# Fitting an antibody to an acidic face of AKJ37_00100

How can an antibody grip a surface rich in carboxylates, which are costly to strip of water and are interspersed with a lysine, a phenylalanine and exposed backbone? That is the problem posed by this site on the UPF0146 protein AKJ37_00100, from candidate division MSBL1. All structures and binding effects here are inferred by computation, and none is observed experimentally.

Target sequence: MAQWISENYSTADKIIEIGIGNTPQVISKLKEELENCELIATDIRKVDTPEGVKSVKDDITKPELSFYENADLIFSIRPPPDLHPQLNKIARRVKGDLLIKPADSEESPSWGELVNYRGAAFYILKLS

Starting antibody Fv: VH: EVQLQQSGTVLARPGTSVKMSCKASGYTFTKFKMHWVKQRPGQGLEWIGSIQPLDGKTNYKQKFKGKAKLTAVTSASTAYMEVNSLTNEDSAVYYCTRREGNIGIGYWGQGTLVTVSA VL: DIQMTQTTSSLSASLGDRVTIGCRASQDIAISLNWYQQKPDGAVRLLIYYADDLASGVPSRFSGSGSGTHFSLTISNLEQEDIGTYFCHQTYSKVRTFGSGTKLEIK

Backbone model:
Amino acid sequence: MAQWISENYSTADKIIEIGIGNTPQVISKLKEELENCELIATDIRKVDTPEGVKSVKDDITKPELSFYENADLIFSIRPPPDLHPQLNKIARRVKGDLLIKPADSEESPSWGELVNYRGAAFYILKLS
Amino acid sequence: EVQLQQSGTVLARPGTSVKMSCKASGYTFTKFKMHWVKQRPGQGLEWIGSIQPLDGKTNYKQKFKGKAKLTAVTSASTAYMEVNSLTNEDSAVYYCTRREGNIGIGYWGQGTLVTVSA
Amino acid sequence: DIQMTQTTSSLSASLGDRVTIGCRASQDIAISLNWYQQKPDGAVRLLIYYADDLASGVPSRFSGSGSGTHFSLTISNLEQEDIGTYFCHQTYSKVRTFGSGTKLEIK
Repeated sequence: MAQWISENYSTADKIIEIGIGNTPQVISKLKEELENCELIATDIRKVDTPEGVKSVKDDITKPELSFYENADLIFSIRPPPDLHPQLNKIARRVKGDLLIKPADSEESPSWGELVNYRGAAFYILKLS
Repeated sequence: EVQLQQSGTVLARPGTSVKMSCKASGYTFTKFKMHWVKQRPGQGLEWIGSIQPLDGKTNYKQKFKGKAKLTAVTSASTAYMEVNSLTNEDSAVYYCTRREGNIGIGYWGQGTLVTVSA
Repeated sequence: DIQMTQTTSSLSASLGDRVTIGCRASQDIAISLNWYQQKPDGAVRLLIYYADDLASGVPSRFSGSGSGTHFSLTISNLEQEDIGTYFCHQTYSKVRTFGSGTKLEIK
């Protein structure tokens, strides 16, 4: 997923991960590959992030939309399926692209385009 | 090492145009936006605009729309800015700049001095 | 365009003082604000990014705070080398803007 984002968003100014949790591998790879891009990680808790990635505490059910405005891409890895509508709503309100990697095929969002990349499957919704 | 080499001093008449250059080296030119900043003598920094060399997409501060034109030639790793309809208000040093990683502006060209006089 | 306002255009202080420089945005910019120092020779360096993160190699006597529309830069234990002009710079919009600058002089 990180390599696909690096290839398809190589000129992005701002990318946000929602719900980074304990899995910083993707955003850490993006920091290495996208030196020109602002990287923000949000979670309901304050979590540690690599240097150069801003950690923000935010609850997406009551989001501070200013964190997400002007994002070229918003992505979330294995979000709970009941949060898919909130992720969609945020992306539509700020007109940012949305990428979701579901936990499995049964938790796939009802929207977006399926991407198969090097054995991984995820969904992209282009709104920008 | 990243270097931004700008074109030399320009003496210009009011009402004419000037086109200045910024040659980049030490990095993949299409990977980063190039930004342009104006500074009049004794004044502050003023952002003019940016260009993404990969696709030519630009953004301008409102007051510079129609006043400045940003272009890039990727085969030459060179960004250009043209300033038209010159007045005394356009007498300034113009810098090209690039971000340092994910955090902020870290690379500045040496500046191009433009002097507009009758 | 987002207007960035630095109300104080110049400031005089003594060595060892604590000074605070303010910056206000015309709209909510979250934490997308950087602080830059321009030395008298014209050299510019990044001090603070994302409102409160200290840039590498910058002395810890520099600090930033704020979010939304109100931001400040604080310099503790003012030193002679801190002479220069300080600019806030918003990165929230693709159309960047600088504040007008605050010139710092040592009495």

Numbering runs sequentially along each chain. Antibody residues are marked VH or VL, and unmarked residues belong to the target. Each variant is built on the incumbent, the best design so far, and compared with it.

## Loop contacts across both chains

Q: What would you expect from changing VH glutamine 52 to asparagine, VH asparagine 102 to glutamine, VL alanine 30 to glycine and VL tyrosine 92 to alanine?

A: Much weaker predicted binding, so the starting design stays. In that design, VH Gln52 rests on Thr11, VH Asn102 hydrogen-bonds to the backbone of Leu34, Glu35 and Cys37, VL Ala30 lies against Ser66 and Phe67, and VL Tyr92 against Ser66 and Glu69. The variant has no reliable pose, and no single change can be blamed.

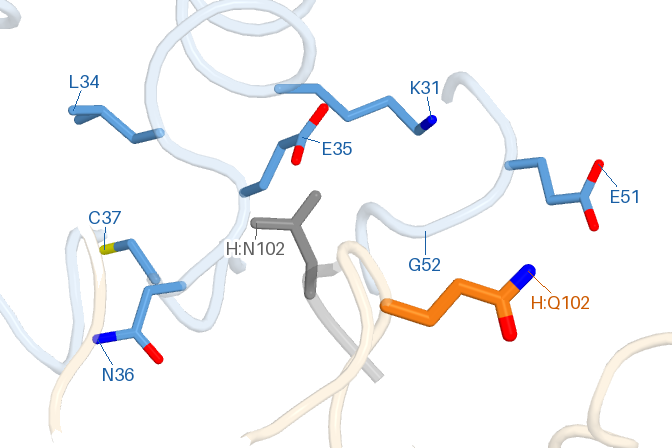
VH asparagine 102 to glutamine, overlaid on the earlier pose near Leu34, Glu35 and Cys37, with the old side chain gray, the new orange and the target blue. In every panel, a dashed line is a polar contact in that particular model; the description keeps to bonds found in a majority of the models.

Q: Is binding better after changing VL isoleucine 31 to methionine and VL serine 93 to threonine?

A: Better, the model predicts, and both carry forward. VL Met31 still packs against Lys54, and VL Thr93 still only grazes Asn70. The gain may be indirect: VL Tyr49 and VL Tyr92 acquire hydrogen bonds to the backbone of Gly52 and Ser66, respectively, although VL Lys94 loses its salt bridge to Asp72.

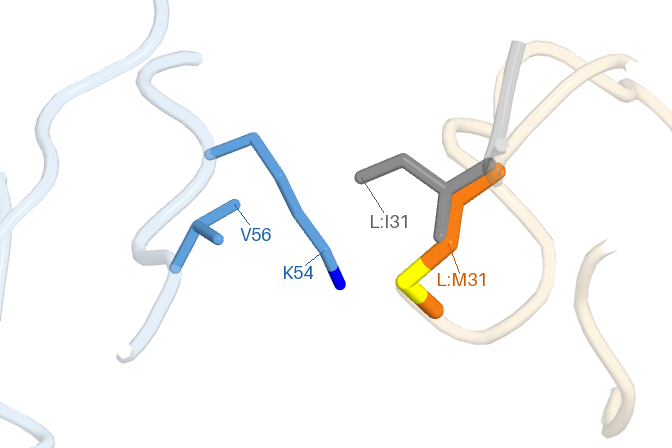
VL isoleucine 31 to methionine, beside Lys54 and Val56.

## The heavy chain along the Glu33–Glu38 stretch

Q: Would changing VH arginine 99 to serine be preferred for engaging the target?

A: No, the incumbent is predicted to bind far better. This CDR-H3 arginine only brushes Asn36, Cys37 and Glu38, so its contacts do not explain why the variant lacks a credible pose. Its long, positive side chain may offset the surrounding acid or support the loop.

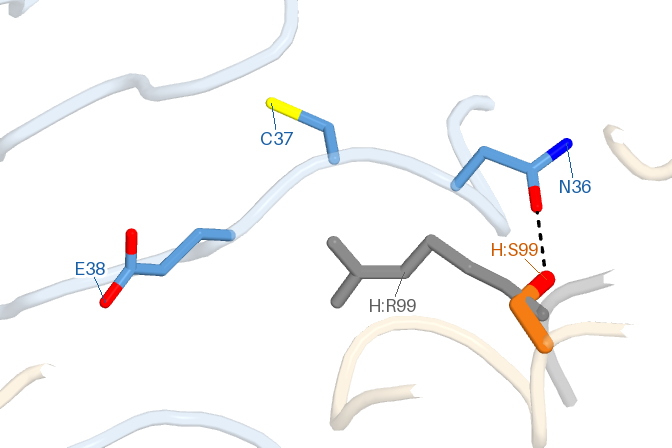
VH arginine 99 to serine, near Asn36, Cys37 and Glu38.

Q: What should changing VH lysine 31 to arginine do to binding, if anything?

A: Probably nothing: predicted binding is about level, and the lysine stays. It hardly reaches Glu33 and Asn36, whereas arginine hydrogen-bonds to the Glu33 backbone. An exposed bond may be worth little more than the water it replaces.

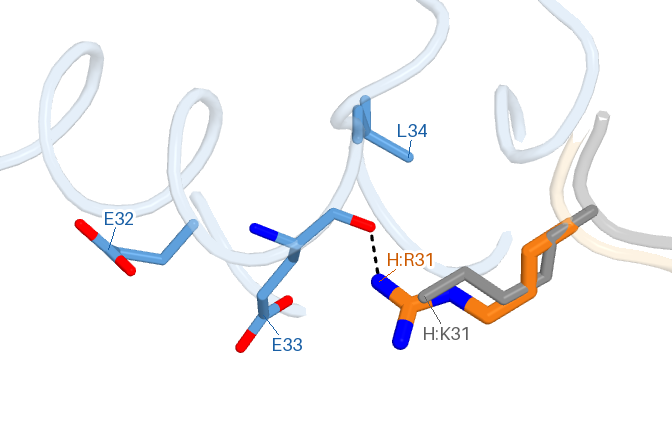
VH lysine 31 to arginine, beside Glu32, Glu33 and Leu34.

## CDR-L3 and neighboring CDR-H3

Q: Does binding improve on changing VL tyrosine 92 to histidine, or not?

A: It improves in the prediction, making a new incumbent. Tyrosine's hydrogen bond to the Ser66 backbone gives way to one from histidine to Glu69, while the VL backbone keeps its bond to Asn70. A compact donor paired with a carboxylate plausibly suits this spot better.

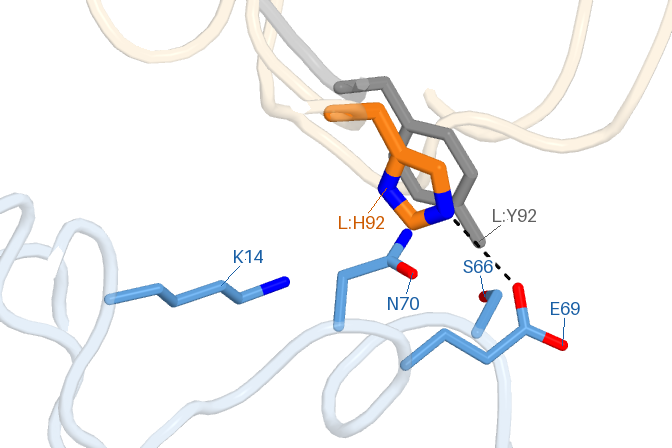
VL tyrosine 92 to histidine, among Ser66, Glu69 and Asn70.

Q: Would the variant taking VH arginine 99 to glutamine and VL threonine 91 to lysine be preferred?

A: No, the incumbent has the stronger computed binding. VH Gln99 gains a bond to the Asn36 backbone, but VL Lys91 scarcely reaches Glu38, to which the threonine hydrogen-bonds. VH Asn102 also loses its bonds to Leu34 and Cys37. Placing a positive charge near an acid does not guarantee a salt bridge.

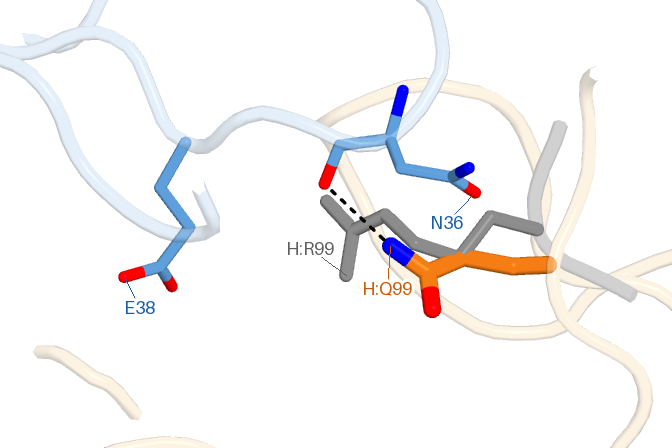
VH arginine 99 to glutamine, near Asn36 and Glu38.

## Around Lys54 and Phe67

Q: What would you expect from changing VL alanine 30 to proline, tyrosine 50 to phenylalanine, aspartate 52 to serine and aspartate 53 to asparagine?

A: Weaker predicted binding, and none is kept. VL Pro30 preserves the packing on Ser66 and Phe67. VL Phe50 touches Lys54 and Val56 but lacks the hydroxyl that bonds to the Leu39 backbone. Neutralizing the CDR-L2 aspartates removes their salt bridges to Lys54, a likely contributor.

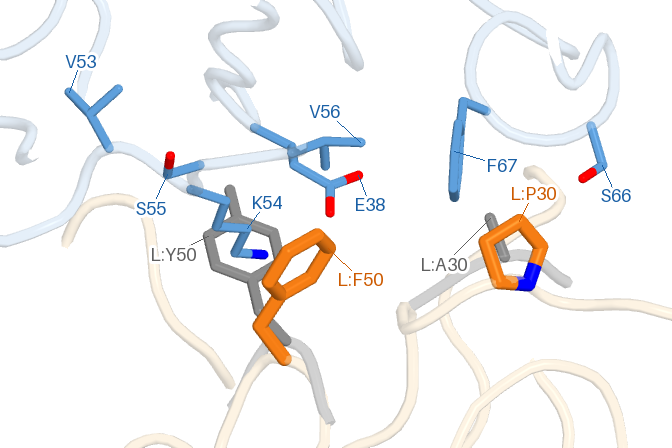
VL tyrosine 50 to phenylalanine and VL alanine 30 to proline, with Glu38, Lys54, Val56, Ser66 and Phe67.

Q: Is binding better after changing VH phenylalanine 32 to threonine, VL methionine 31 to aspartate, VL tyrosine 49 to glutamine and VL threonine 93 to tyrosine?

A: No, it is modelled as far worse, and the incumbent stands. There, VH Phe32 covers Glu35 and Asn36, VL Met31 meets Lys54, framework VL Tyr49 lies on Gly52, and VL Thr93 skims Asn70. No dependable pose emerges, perhaps because so much packing surface turns polar at once.

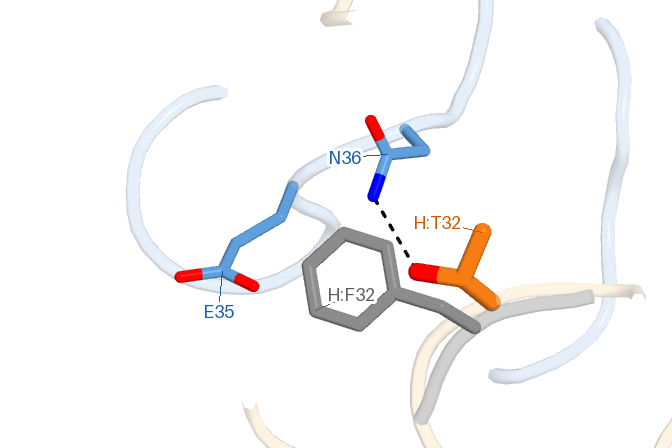
VH phenylalanine 32 to threonine, beside Glu35 and Asn36.

Q: Would changing VL alanine 30 to arginine and VL tyrosine 50 to phenylalanine be preferred?

A: No, the incumbent is expected to bind much better. The variant finds no convincing pose. Arginine may crowd the spot where alanine meets Ser66 and Phe67, while phenylalanine again gives up the bond to Leu39. Their effects cannot be separated.

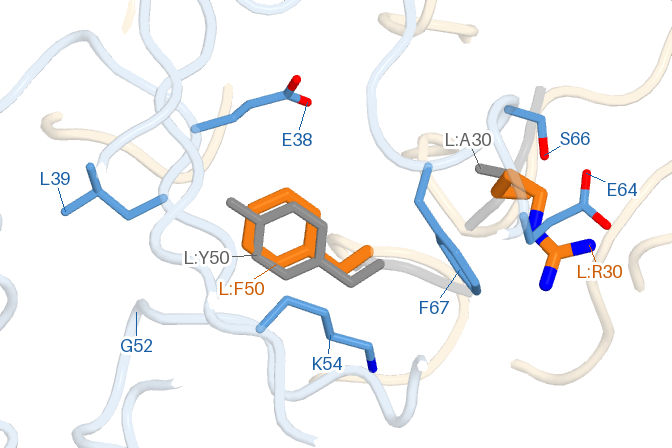
VL alanine 30 to arginine and VL tyrosine 50 to phenylalanine, with Leu39, Lys54, Ser66 and Phe67.

## CDR-H3 and the acidic loops

Q: What should changing VH isoleucine 103 to lysine and VL lysine 94 to arginine do?

A: Strengthen binding, by the prediction, and both enter the incumbent. The isoleucine merely grazes Gly52, whereas VH Lys103 packs along Glu51 and forms a salt bridge with it. VL Arg94 bridges Asp13 and Asp72, as its predecessor does in the previous incumbent. The new charge pair is the likelier benefit, though it is not tested alone.

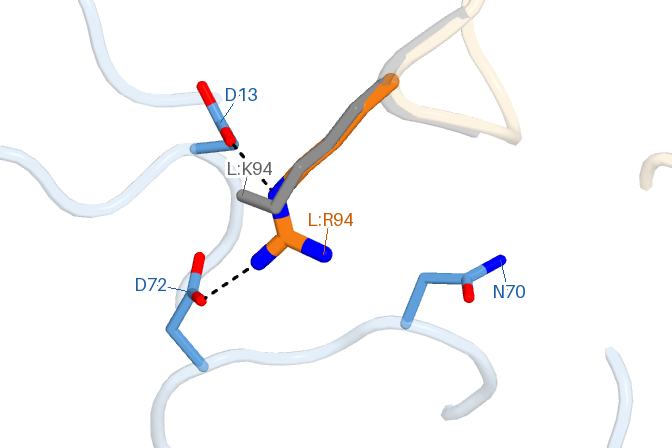
VL lysine 94 to arginine, with Asp13, Asn70 and Asp72.

Q: Is binding better after changing VH aspartate 55 to asparagine, VH asparagine 102 to glycine, VL methionine 31 back to isoleucine and VL valine 95 to isoleucine?

A: Yes, it is computed to be better, and all four carry forward. VH Gly102 surrenders the asparagine's bonds to the target backbone, but VH Arg99 now bonds to the backbone of Asn36 and Cys37. VL Ile31 reaches Phe67 as well as Lys54. VH Asn55 sheds a negative charge and grazes Thr11, while VL Ile95 makes no lasting contact. Glycine may let CDR-H3 resettle, but the credit is shared.

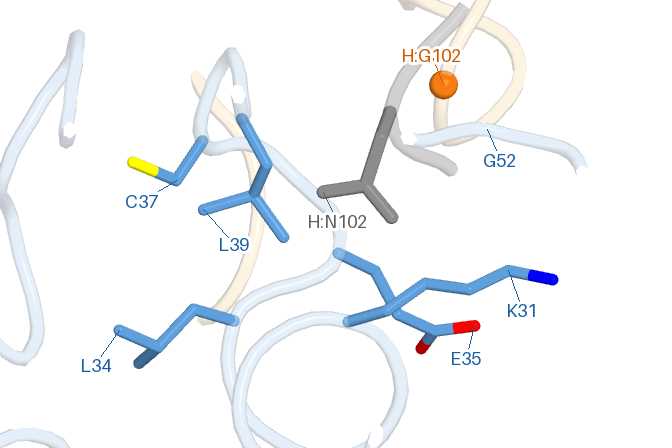
VH asparagine 102 to glycine, near Leu34, Glu35, Cys37 and Gly52.

Q: Would changing VH lysine 103 to arginine be preferred?

A: No, the incumbent binds better in the model. Arginine keeps the salt bridge to Glu51 but loses lysine's packing against it, and VH Arg99 lets go of Cys37. Shape appears to matter alongside charge.

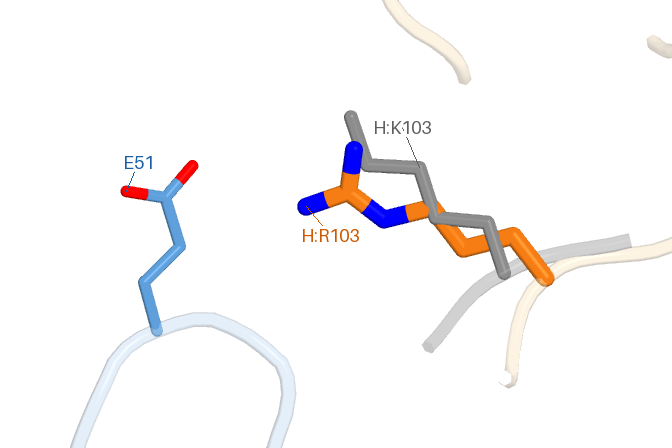
VH lysine 103 to arginine, beside Glu51.

## CDR-L2 and the middle of the site

Q: What would you expect from changing VL aspartate 52 to threonine and VL aspartate 53 to glutamate?

A: Weaker predicted binding, so the aspartates remain. VL Glu53 retains a salt bridge to Lys54, but VL Thr52 makes only glancing contact. This suggests that the lysine is best held by both acids, although the longer glutamate could also cost something.

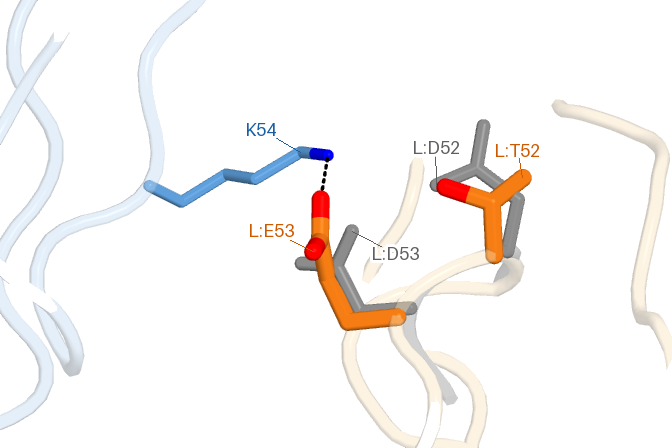
VL aspartate 52 to threonine and VL aspartate 53 to glutamate, around Lys54.

Q: Is binding better after changing VH leucine 54 to isoleucine and VH arginine 99 to valine?

A: No, it is predicted to be far worse, and both are dropped. The variant has no trustworthy pose. Isoleucine may disturb leucine's fit on Thr11, but the stronger suspect is valine, whose side chain cannot donate arginine's hydrogen bonds to Asn36 and Cys37.

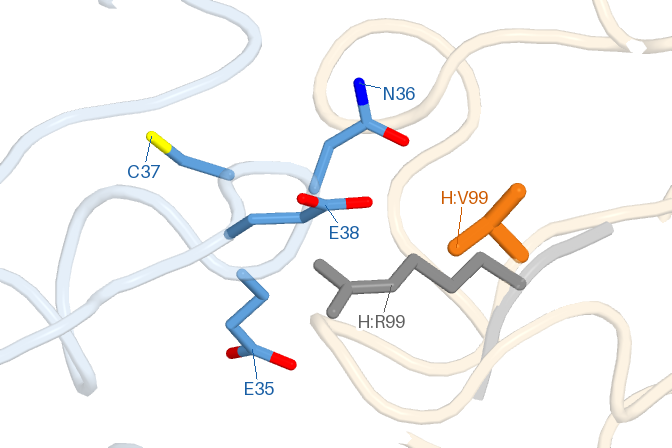
VH arginine 99 to valine, near Asn36, Cys37 and Glu38.

Q: Would the variant taking VL isoleucine 31 to methionine and VL serine 32 to lysine be preferred?

A: No, the incumbent's modelled binding is much stronger. Its VL Ile31 contacts Lys54 and Phe67, and its VL Ser32 lightly touches Glu38, whereas the variant cannot be placed with confidence. Methionine is tolerated in earlier designs, so suspicion falls on lysine, which may be too long here or repelled by Lys54.

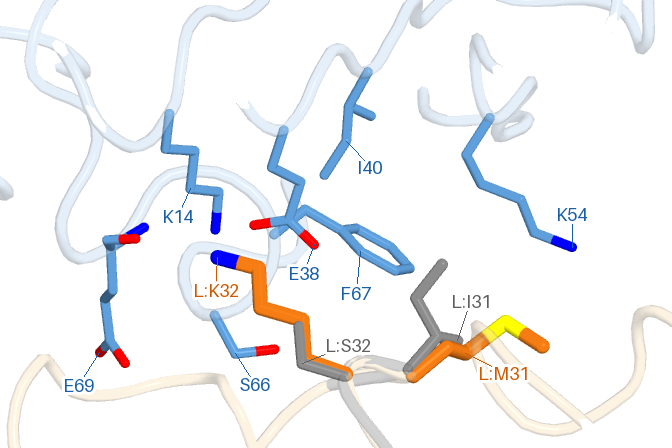
VL isoleucine 31 to methionine and VL serine 32 to lysine, overlaid on the earlier pose near Glu38, Lys54 and Phe67.

## CDR-L3 at Asp13 and Asp72

Q: What should changing VL arginine 94 to glutamate do to binding?

A: Weaken it, according to the prediction, so arginine stays. Arginine packs against Asp13 and forms salt bridges with it and Asp72. Glutamate loses these and brings a like charge close to Asp13, so repulsion probably adds to the loss.

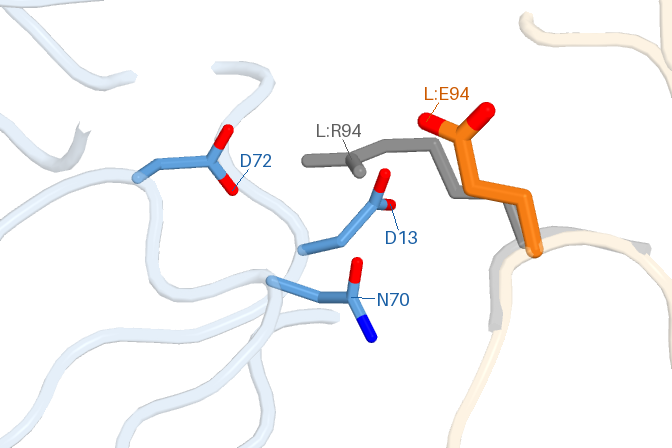
VL arginine 94 to glutamate, with Asp13, Asn70 and Asp72.

## What this target asks of a binder

The best design is the last incumbent, with a confidently modelled interface and far better predicted binding than the start. It carries VH Asn55, Gly102 and Lys103, and VL His92, Thr93, Arg94 and Ile95.

Final sequence: VH: EVQLQQSGTVLARPGTSVKMSCKASGYTFTKFKMHWVKQRPGQGLEWIGSIQPLNGKTNYKQKFKGKAKLTAVTSASTAYMEVNSLTNEDSAVYYCTRREGGKGIGYWGQGTLVTVSA VL: DIQMTQTTSSLSASLGDRVTIGCRASQDIAISLNWYQQKPDGAVRLLIYYADDLASGVPSRFSGSGSGTHFSLTISNLEQEDIGTYFCHQTHTRIRTFGSGTKLEIK

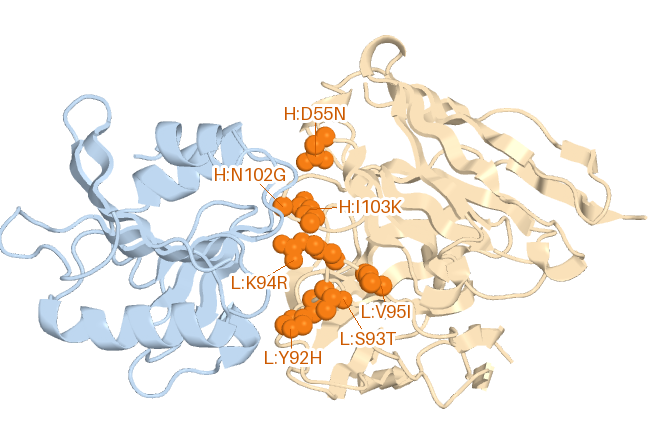
The whole final complex, target pale blue and antibody pale orange, with side chains that differ from the start as orange spheres.

The predictions favor charges matched to particular partners: VH Lys103 on Glu51, VL Arg94 between Asp13 and Asp72, and VL Asp52 and Asp53 around Lys54. They also favor VH Arg99 along the Asn36–Cys37 backbone and a compact donor, VL His92, at Glu69. VH Lys33 pairs with Asp13 but is never varied.

Support for the packing positions is less direct, since they change only in groups. The favored design has aromatics at VH Phe32 and VL Tyr50, small VL Ala30 and hydrophobic VL Ile31 beside Phe67, and VH Gln52 and Leu54 on Thr11.

The predictions argue against replacing VH Arg99, putting an acid at VL 94, neutralizing the CDR-L2 aspartates or stripping away packing surface. Even on this acidic face, positive charge seems to help only where it fits: variants with long cations at VL 30, 32 or 91 all fare worse, as does arginine in place of VH Lys103.